User: Here is the target, an Hpt domain-containing protein from Selenomonadales: MDINQYMGMFLEESREHLQTLNRCVLDLEHDPSNLQLLDEIFRSAHTIKGMSATMGFTTIAELTHEMENILDLLRKSQLTANEDILNTLFKCIDTLEQLVEKVASNSDSEIDIKALLNKITALAKGETVAASPAPALQDKAAALASSTITFSDTETNVIQA

And here is the starting design, a 63-residue minibinder: SEEIEREAARIAWRRALRKWDERLGDVLLELGDEEYEELVTEVRQALFDDYDELRDELEEELQ

Here is the predicted structure of the unmutated complex.
Amino acid sequence: MDINQYMGMFLEESREHLQTLNRCVLDLEHDPSNLQLLDEIFRSAHTIKGMSATMGFTTIAELTHEMENILDLLRKSQLTANEDILNTLFKCIDTLEQLVEKVASNSDSEIDIKALLNKITALAKGETVAASPAPALQDKAAALASSTITFSDTETNVIQA
Amino acid sequence: SEEIEREAARIAWRRALRKWDERLGDVLLELGDEEYEELVTEVRQALFDDYDELRDELEEELQ
Repeated sequence: MDINQYMGMFLEESREHLQTLNRCVLDLEHDPSNLQLLDEIFRSAHTIKGMSATMGFTTIAELTHEMENILDLLRKSQLTANEDILNTLFKCIDTLEQLVEKVASNSDSEIDIKALLNKITALAKGETVAASPAPALQDKAAALASSTITFSDTETNVIQA
Repeated sequence: SEEIEREAARIAWRRALRKWDERLGDVLLELGDEEYEELVTEVRQALFDDYDELRDELEEELQ
């Protein structure tokens, strides 16, 4: 029984889903509240997670897991997609592409995803979208402050792209 | 033959992906590390078992 016989199917299907993710996130940039796009992105990430977990590609599974978490919040309207979330999703997709090509070439190169995982986890909790302040260890009782993410005034300019 | 093995692998792979879809992302998002690893092991074991059964069935059909 050799899991490697599934490598071809994994690579082909992962690359197809990554192309879908790229296209859908680009479209989401122009329509950030589109639930059909969010659902399509979520399902593609879920499929990559399942395939990677089955193959034992833990780093890919970890990254897609965090993508699923934030995508689930977005499609349930518990978060609103903003530029920082969208840029982070693009970075996730780019990193997934690198990770998939790393396993395809059996490369020993190391791709460090810790900073990206920390960023997407913070965004999923509604925390700041910029570099995180190191002192906030649950002692920051800003619970009364609204976690409202405000759309920028340039929202109407995105239609052209 | 390679064609039979490829077809059995394709079917087994799609069944494994369906098992992931049936468990839904919400459940996977809430699982602890041990529960997640048990699910991964379970799906991989089913993948191997399904492949063996499908390969044998397809070979018998060609006899």

What does the site look like?

Expert: It is mostly helical. Binder helix 1 lays W13 against the target's Y6, M9, F10, M51 and M55, and W20 near its H46, G50 and T54. Helix 2 faces the target's H65, N69 and K76, while helix 3 runs from its A53 to its N-terminus. All structures and outcomes here come from computation, not experiment.

User: What does E5K/W13Y do to the binder?

Expert: Predicted affinity decreases sharply. E5 makes no lasting contact, but W13 covers that largely hydrophobic patch and hydrogen-bonds to the target's E13. The mutant has no reliable pose. Tyrosine's smaller ring may cover the patch poorly, though the edits are not separated. The starting design remains the parent.

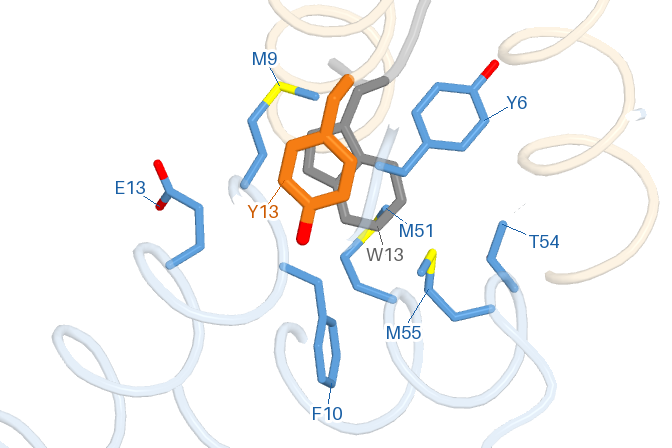
W13Y near target Y6, M9, F10, E13 and M51, with the old side chain gray, the new one orange and target residues blue. These views use one predicted model apiece and draw its polar contacts as dashes; some don't hold up in repeat predictions, and the text doesn't count them.

User: And W13Y/A16R?

Expert: This is computed to be strongly unfavorable, again with no dependable placement. A16 has no steady partner to lose, so suspicion falls on the shared W13Y, although a bulky arginine could add trouble of its own.

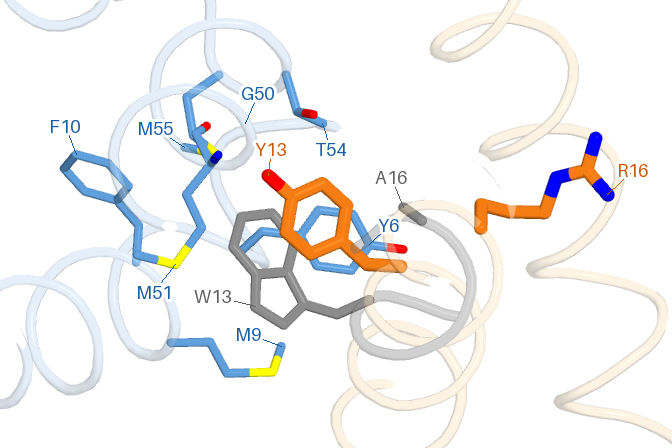
W13Y/A16R laid onto the parent's pose, near target Y6, M9, F10, M51 and M55.

User: What about A16R/L28I/L47F?

Expert: It is expected to hurt badly. In the parent, L28 grazes the target's H46, K49 and H65, and L47 rests on its Y6. A rigid phenyl ring may fit there less well than leucine, but with no trustworthy pose, the cause stays open.

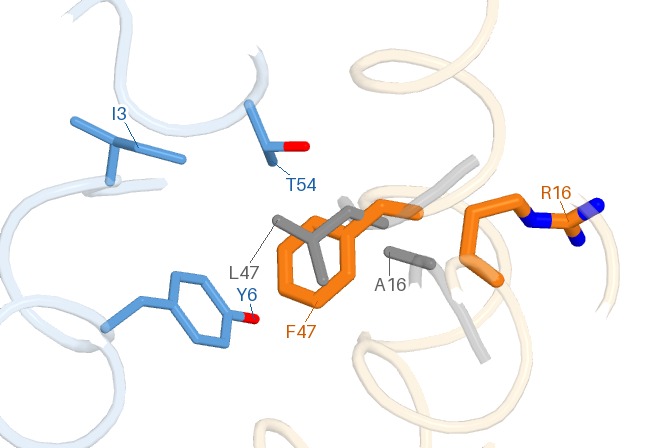
L47F and A16R laid onto the parent's pose, with target I3, Y6 and T54.

User: How does W13Y/V27R/L47F fare?

Expert: Predicted affinity decreases. Binder Y13 keeps much of the tryptophan's patch but loses the target's M55 and the hydrogen bond to its E13. F47 still meets target Y6, and position 27 stays uninvolved. The binder shifts, so its R6 and R10 form salt bridges with target E12, while its W20 loses a hydrogen bond to target T54. The new charge pairs apparently do not repay the losses.

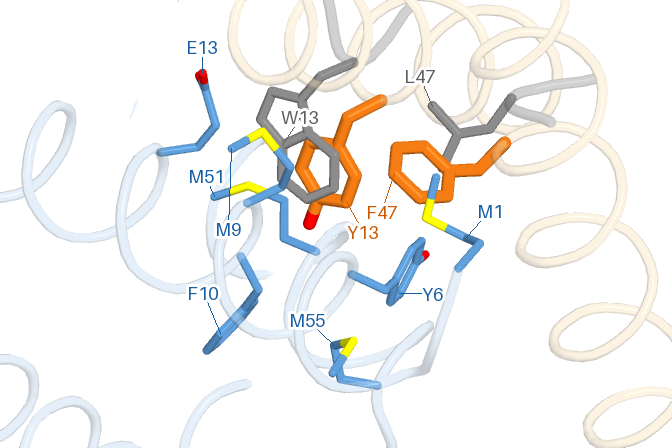
W13Y and L47F with target M1, Y6, M9, F10, E13, M51 and M55.

User: What happens with A9P/L29P/R44M?

Expert: The mutant is computed to be very unfavorable, and its position is uncertain. In the parent, A9 touches target Y6, L29 lies on target H65 and N69, and R44 hydrogen-bonds to the backbone of target T54. Prolines tend to disrupt helices, and methionine's side chain cannot donate that bond, so any of these edits could be responsible.

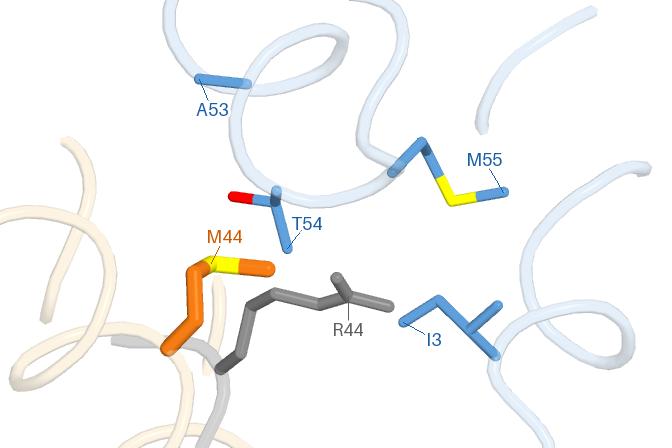
R44M laid onto the parent's pose, beside target I3, A53, T54 and M55.

User: And L29K/R44K/F48V?

Expert: These edits are expected to hurt. K29 gives up leucine's packing on the target's H65 and N69. K44 still touches target T54 but loses the backbone hydrogen bond and target I3. V48 only brushes target M1, where phenylalanine covered M1 and I3. The pose moves too, and the thinner contact across both helices probably explains the result.

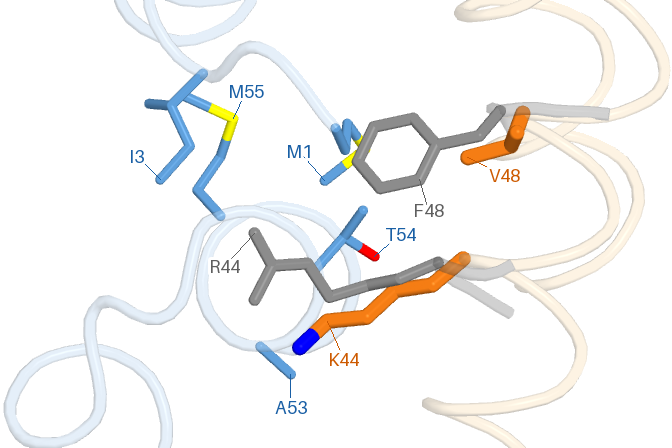
R44K and F48V with target M1, I3, A53, T54 and M55.

User: What does A12F/W13H give?

Expert: A large decrease in predicted affinity, with no settled pose. Histidine is smaller and more polar than tryptophan, a likely mismatch for the target's methionine-rich patch. Binder A12 only skims target Y6, but a phenylalanine there could crowd it.

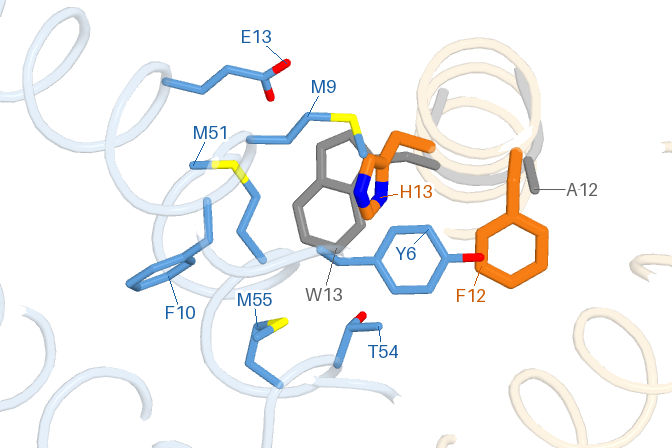
W13H and A12F laid onto the parent's pose, near target Y6, M9, F10, M51 and M55.

User: Is W20Y/Y51M tolerated?

Expert: It is computed to be unfavorable. The parent's W20 lies over the target's G50 and A53, hydrogen-bonding to T54 and the G50 backbone, while binder Y51 leans on target Q5. Glycine leaves room for a broad, flat ring, and tyrosine may not reproduce that fit. The mutant's placement is too uncertain to check.

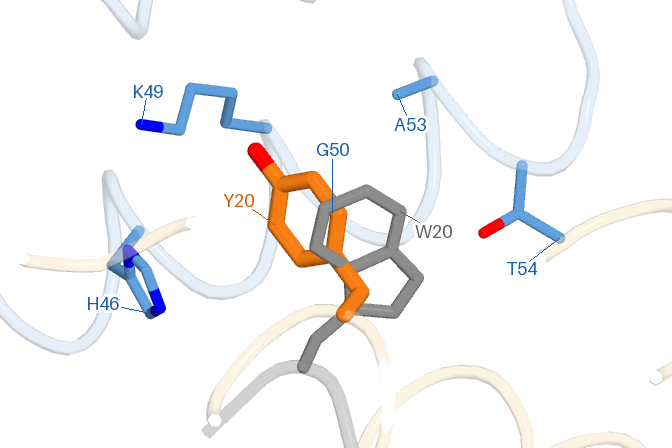
W20Y with target H46, K49, G50, A53 and T54.

User: What about E5K/L28I/Y36F?

Expert: Predicted affinity increases, and this mutant becomes the parent. I28 settles against the target's H46, which leucine only grazed. F36 lies against its K49 and A53, where tyrosine hardly reached A53 and A61. K5 makes no steady contact. Elsewhere, binder R10, D26 and L29 gain target M9, R75 and E68 respectively, although W13 loses its hydrogen bond and R44 loses target I3. Closer nonpolar packing is a plausible cause, but no edit can be credited alone.

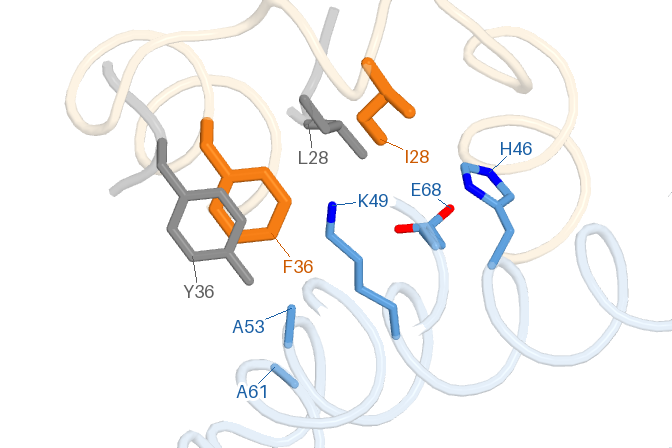
L28I and Y36F with target H46, K49, A53, A61 and E68.

User: From that parent, what does L24F/I28L/L47F do?

Expert: It is expected to hurt considerably, and no convincing pose emerges. The parent's loop residue L24 touches the target's F42, R43 and H46. The mutant enlarges it, undoes the isoleucine that meets H46, and puts a ring beside target Y6. Their effects cannot be disentangled.

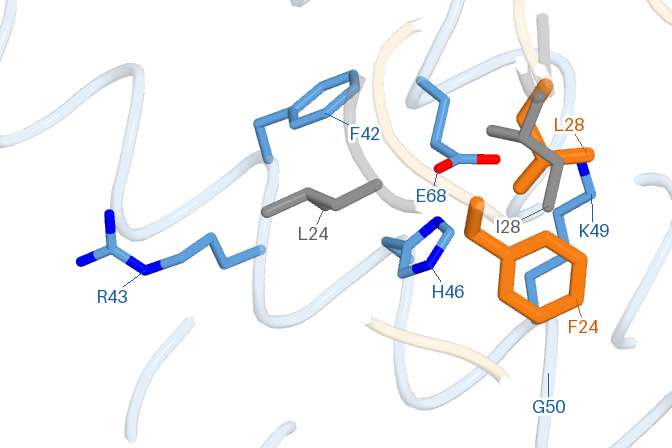
L24F and I28L laid onto the parent's pose, near target F42, R43, H46 and K49.

User: And W13Y/L47F?

Expert: Predicted affinity decreases steeply, with no credible placement. Binder W13 and L47 both touch the target's Y6, so changing them together may spoil the fit around it. W13 has no hydrogen bond in this parent, which suggests that its value lies in its broad surface.

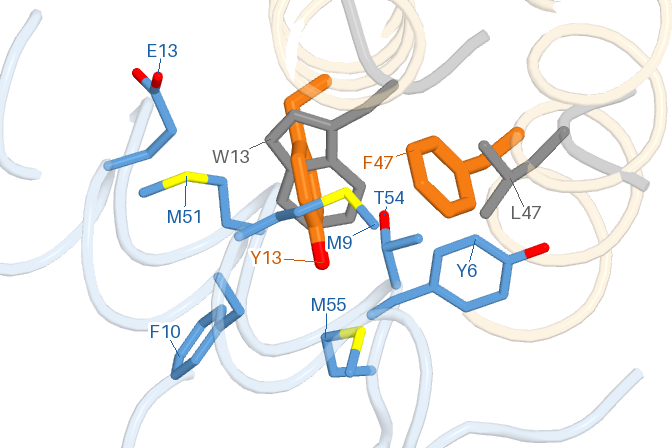
W13Y/L47F with target Y6, M9, F10, E13, M51, T54 and M55.

User: How about R14K/L24R?

Expert: This is computed to be favorable, and both edits pass into the new parent. Binder position 14 loses its salt bridge with target E13, and position 24 leaves the target's F42, R43 and H46. Binder R44 gains a hydrogen bond to the backbone of target A53, while W20 stops touching that alanine. The contacts do not readily explain the gain, but the old ones at 14 and 24 appear dispensable.

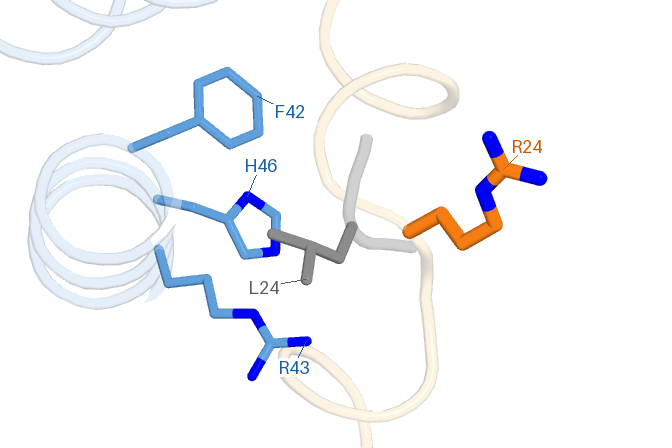
L24R with target F42, R43 and H46.

User: What follows from A9G/D26A/F36Y?

Expert: A large decrease in predicted affinity. G9 only skims the target's Y6, where alanine sat against it, and glycine may also loosen the helix. A26 cannot keep the salt bridge to target K76. Y36 holds target K49 but loses A53. Binder W20 trades its hydrogen bonds to target G50 and T54 for ones to H46, and I28 loses H46, so the damage looks widespread.

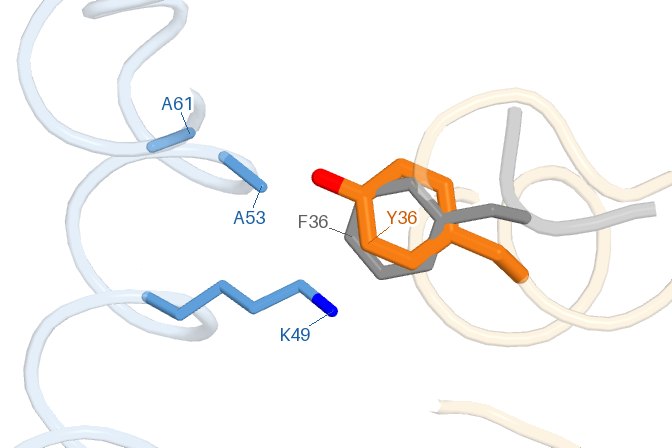
F36Y with target K49, A53 and A61.

User: And W20S/D26F/V43N?

Expert: The combination is computed to be highly unfavorable. Serine retains none of W20's contacts, and N43 loses valine's faint touch on target T54. In a shifted pose, F26 lands on the target's F42, R43 and H46 instead of pairing with K76. Binder K14 gains salt bridges to target E13 and E16, but W13 loses target M55. Removing the large ring at 20 is a likely contributor.

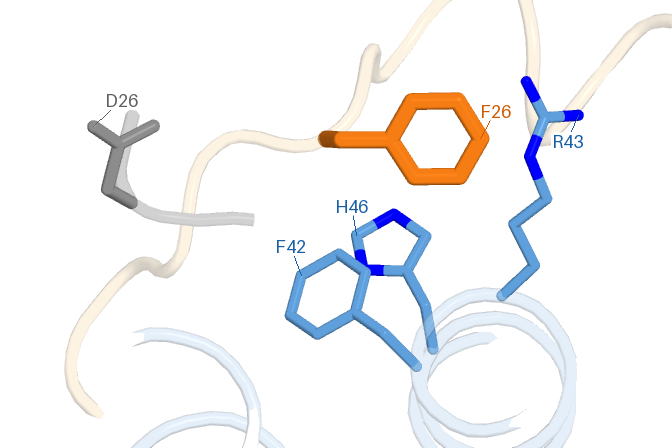
D26F with target F42, R43 and H46, the old binder laid onto the new pose.

User: What does W13Y/L47F do in this parent?

Expert: Here too it is expected to hurt greatly, and the pose is unresolved. The parent's W13 and L47 still flank the target's Y6, and carrying K14 and R24 does not make the pair tolerable.

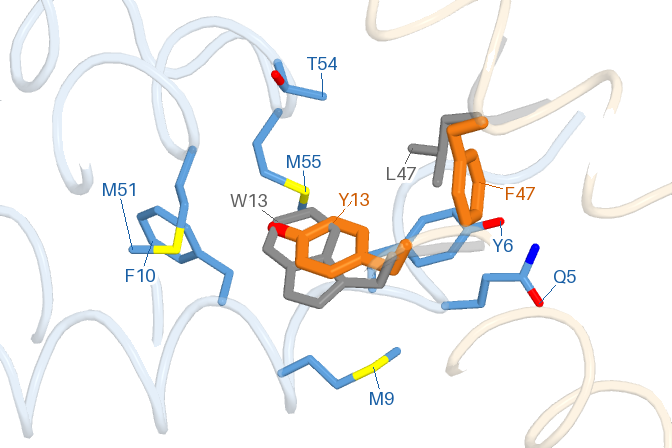
W13Y/L47F laid onto the parent's pose, near target Y6, M9, F10, M51 and M55.

User: What about V43A/L47F?

Expert: Predicted affinity decreases heavily, again without a firm pose. Binder V43 hardly reaches target T54, which points toward the ring replacing L47 beside target Y6. Still, the valine might help hold the binder's own fold.

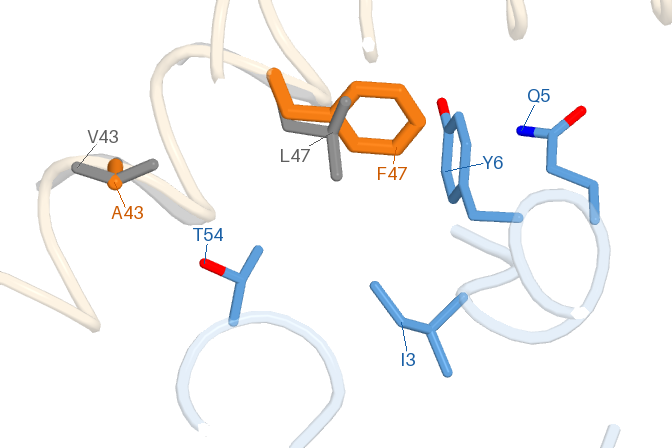
L47F and V43A laid onto the parent's pose, with target I3, Q5, Y6 and T54.

User: And E3A/L47F?

Expert: It is computed to be strongly unfavorable. Binder position 3 has no steady contact before or after. F47 keeps target Y6 and also reaches T54, while binder W20 loses its hydrogen bonds to T54 and G50 and turns to target H46, which I28 no longer touches. The bigger ring may disturb W20's seat, although L47F never appears alone.

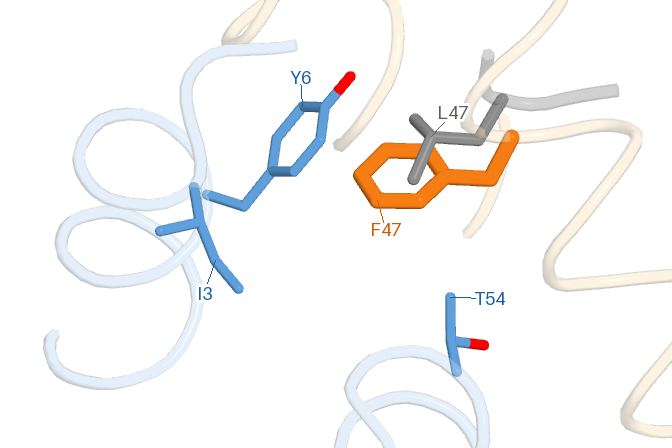
L47F with target I3, Y6 and T54.

User: Which design comes out best overall?

Expert: The parent carrying E5K/R14K/L24R/L28I/Y36F, with a confidently modelled interface and a large increase in predicted affinity over the start: SEEIKREAARIAWKRALRKWDERRGDVILELGDEEFEELVTEVRQALFDDYDELRDELEEELQ

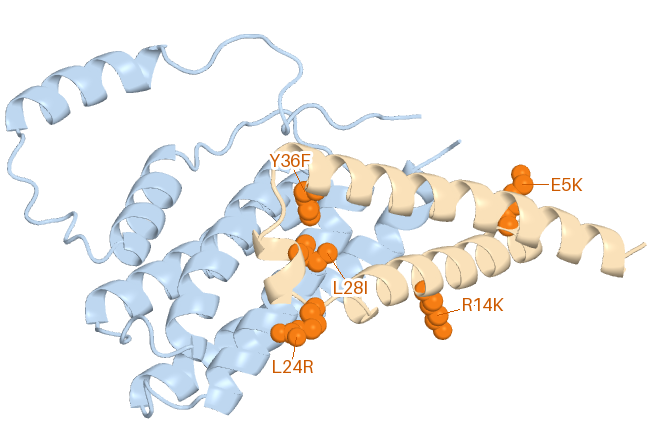
The final complex, with the target pale blue, the binder pale orange and the side chains that differ from the start as orange spheres.

User: So what does this target want from a binder?

Expert: The predictions favor two tryptophans on helix 1: W13 over the target's Y6, M9, F10, M51 and M55, and W20 over its G50, with hydrogen bonds to that backbone and T54. Around target Y6, they favor a small A9 and an aliphatic L47.

On helix 2, they favor I28 against target H46, L29 along target H65 to D72, and an acidic D26 for target K76. On helix 3, they favor a nonpolar F36 on target K49 and A53, R44 donating to the target's A53 and T54 backbone, and aromatic F48 and Y51 by its N-terminus.

They disfavor mutants with smaller side chains at binder positions 13 or 20, phenylalanine at 47, or proline or glycine within the contacting helices. New salt bridges at the edge do not appear to replace central packing. Since every mutant combines edits, each single-position preference remains an inference.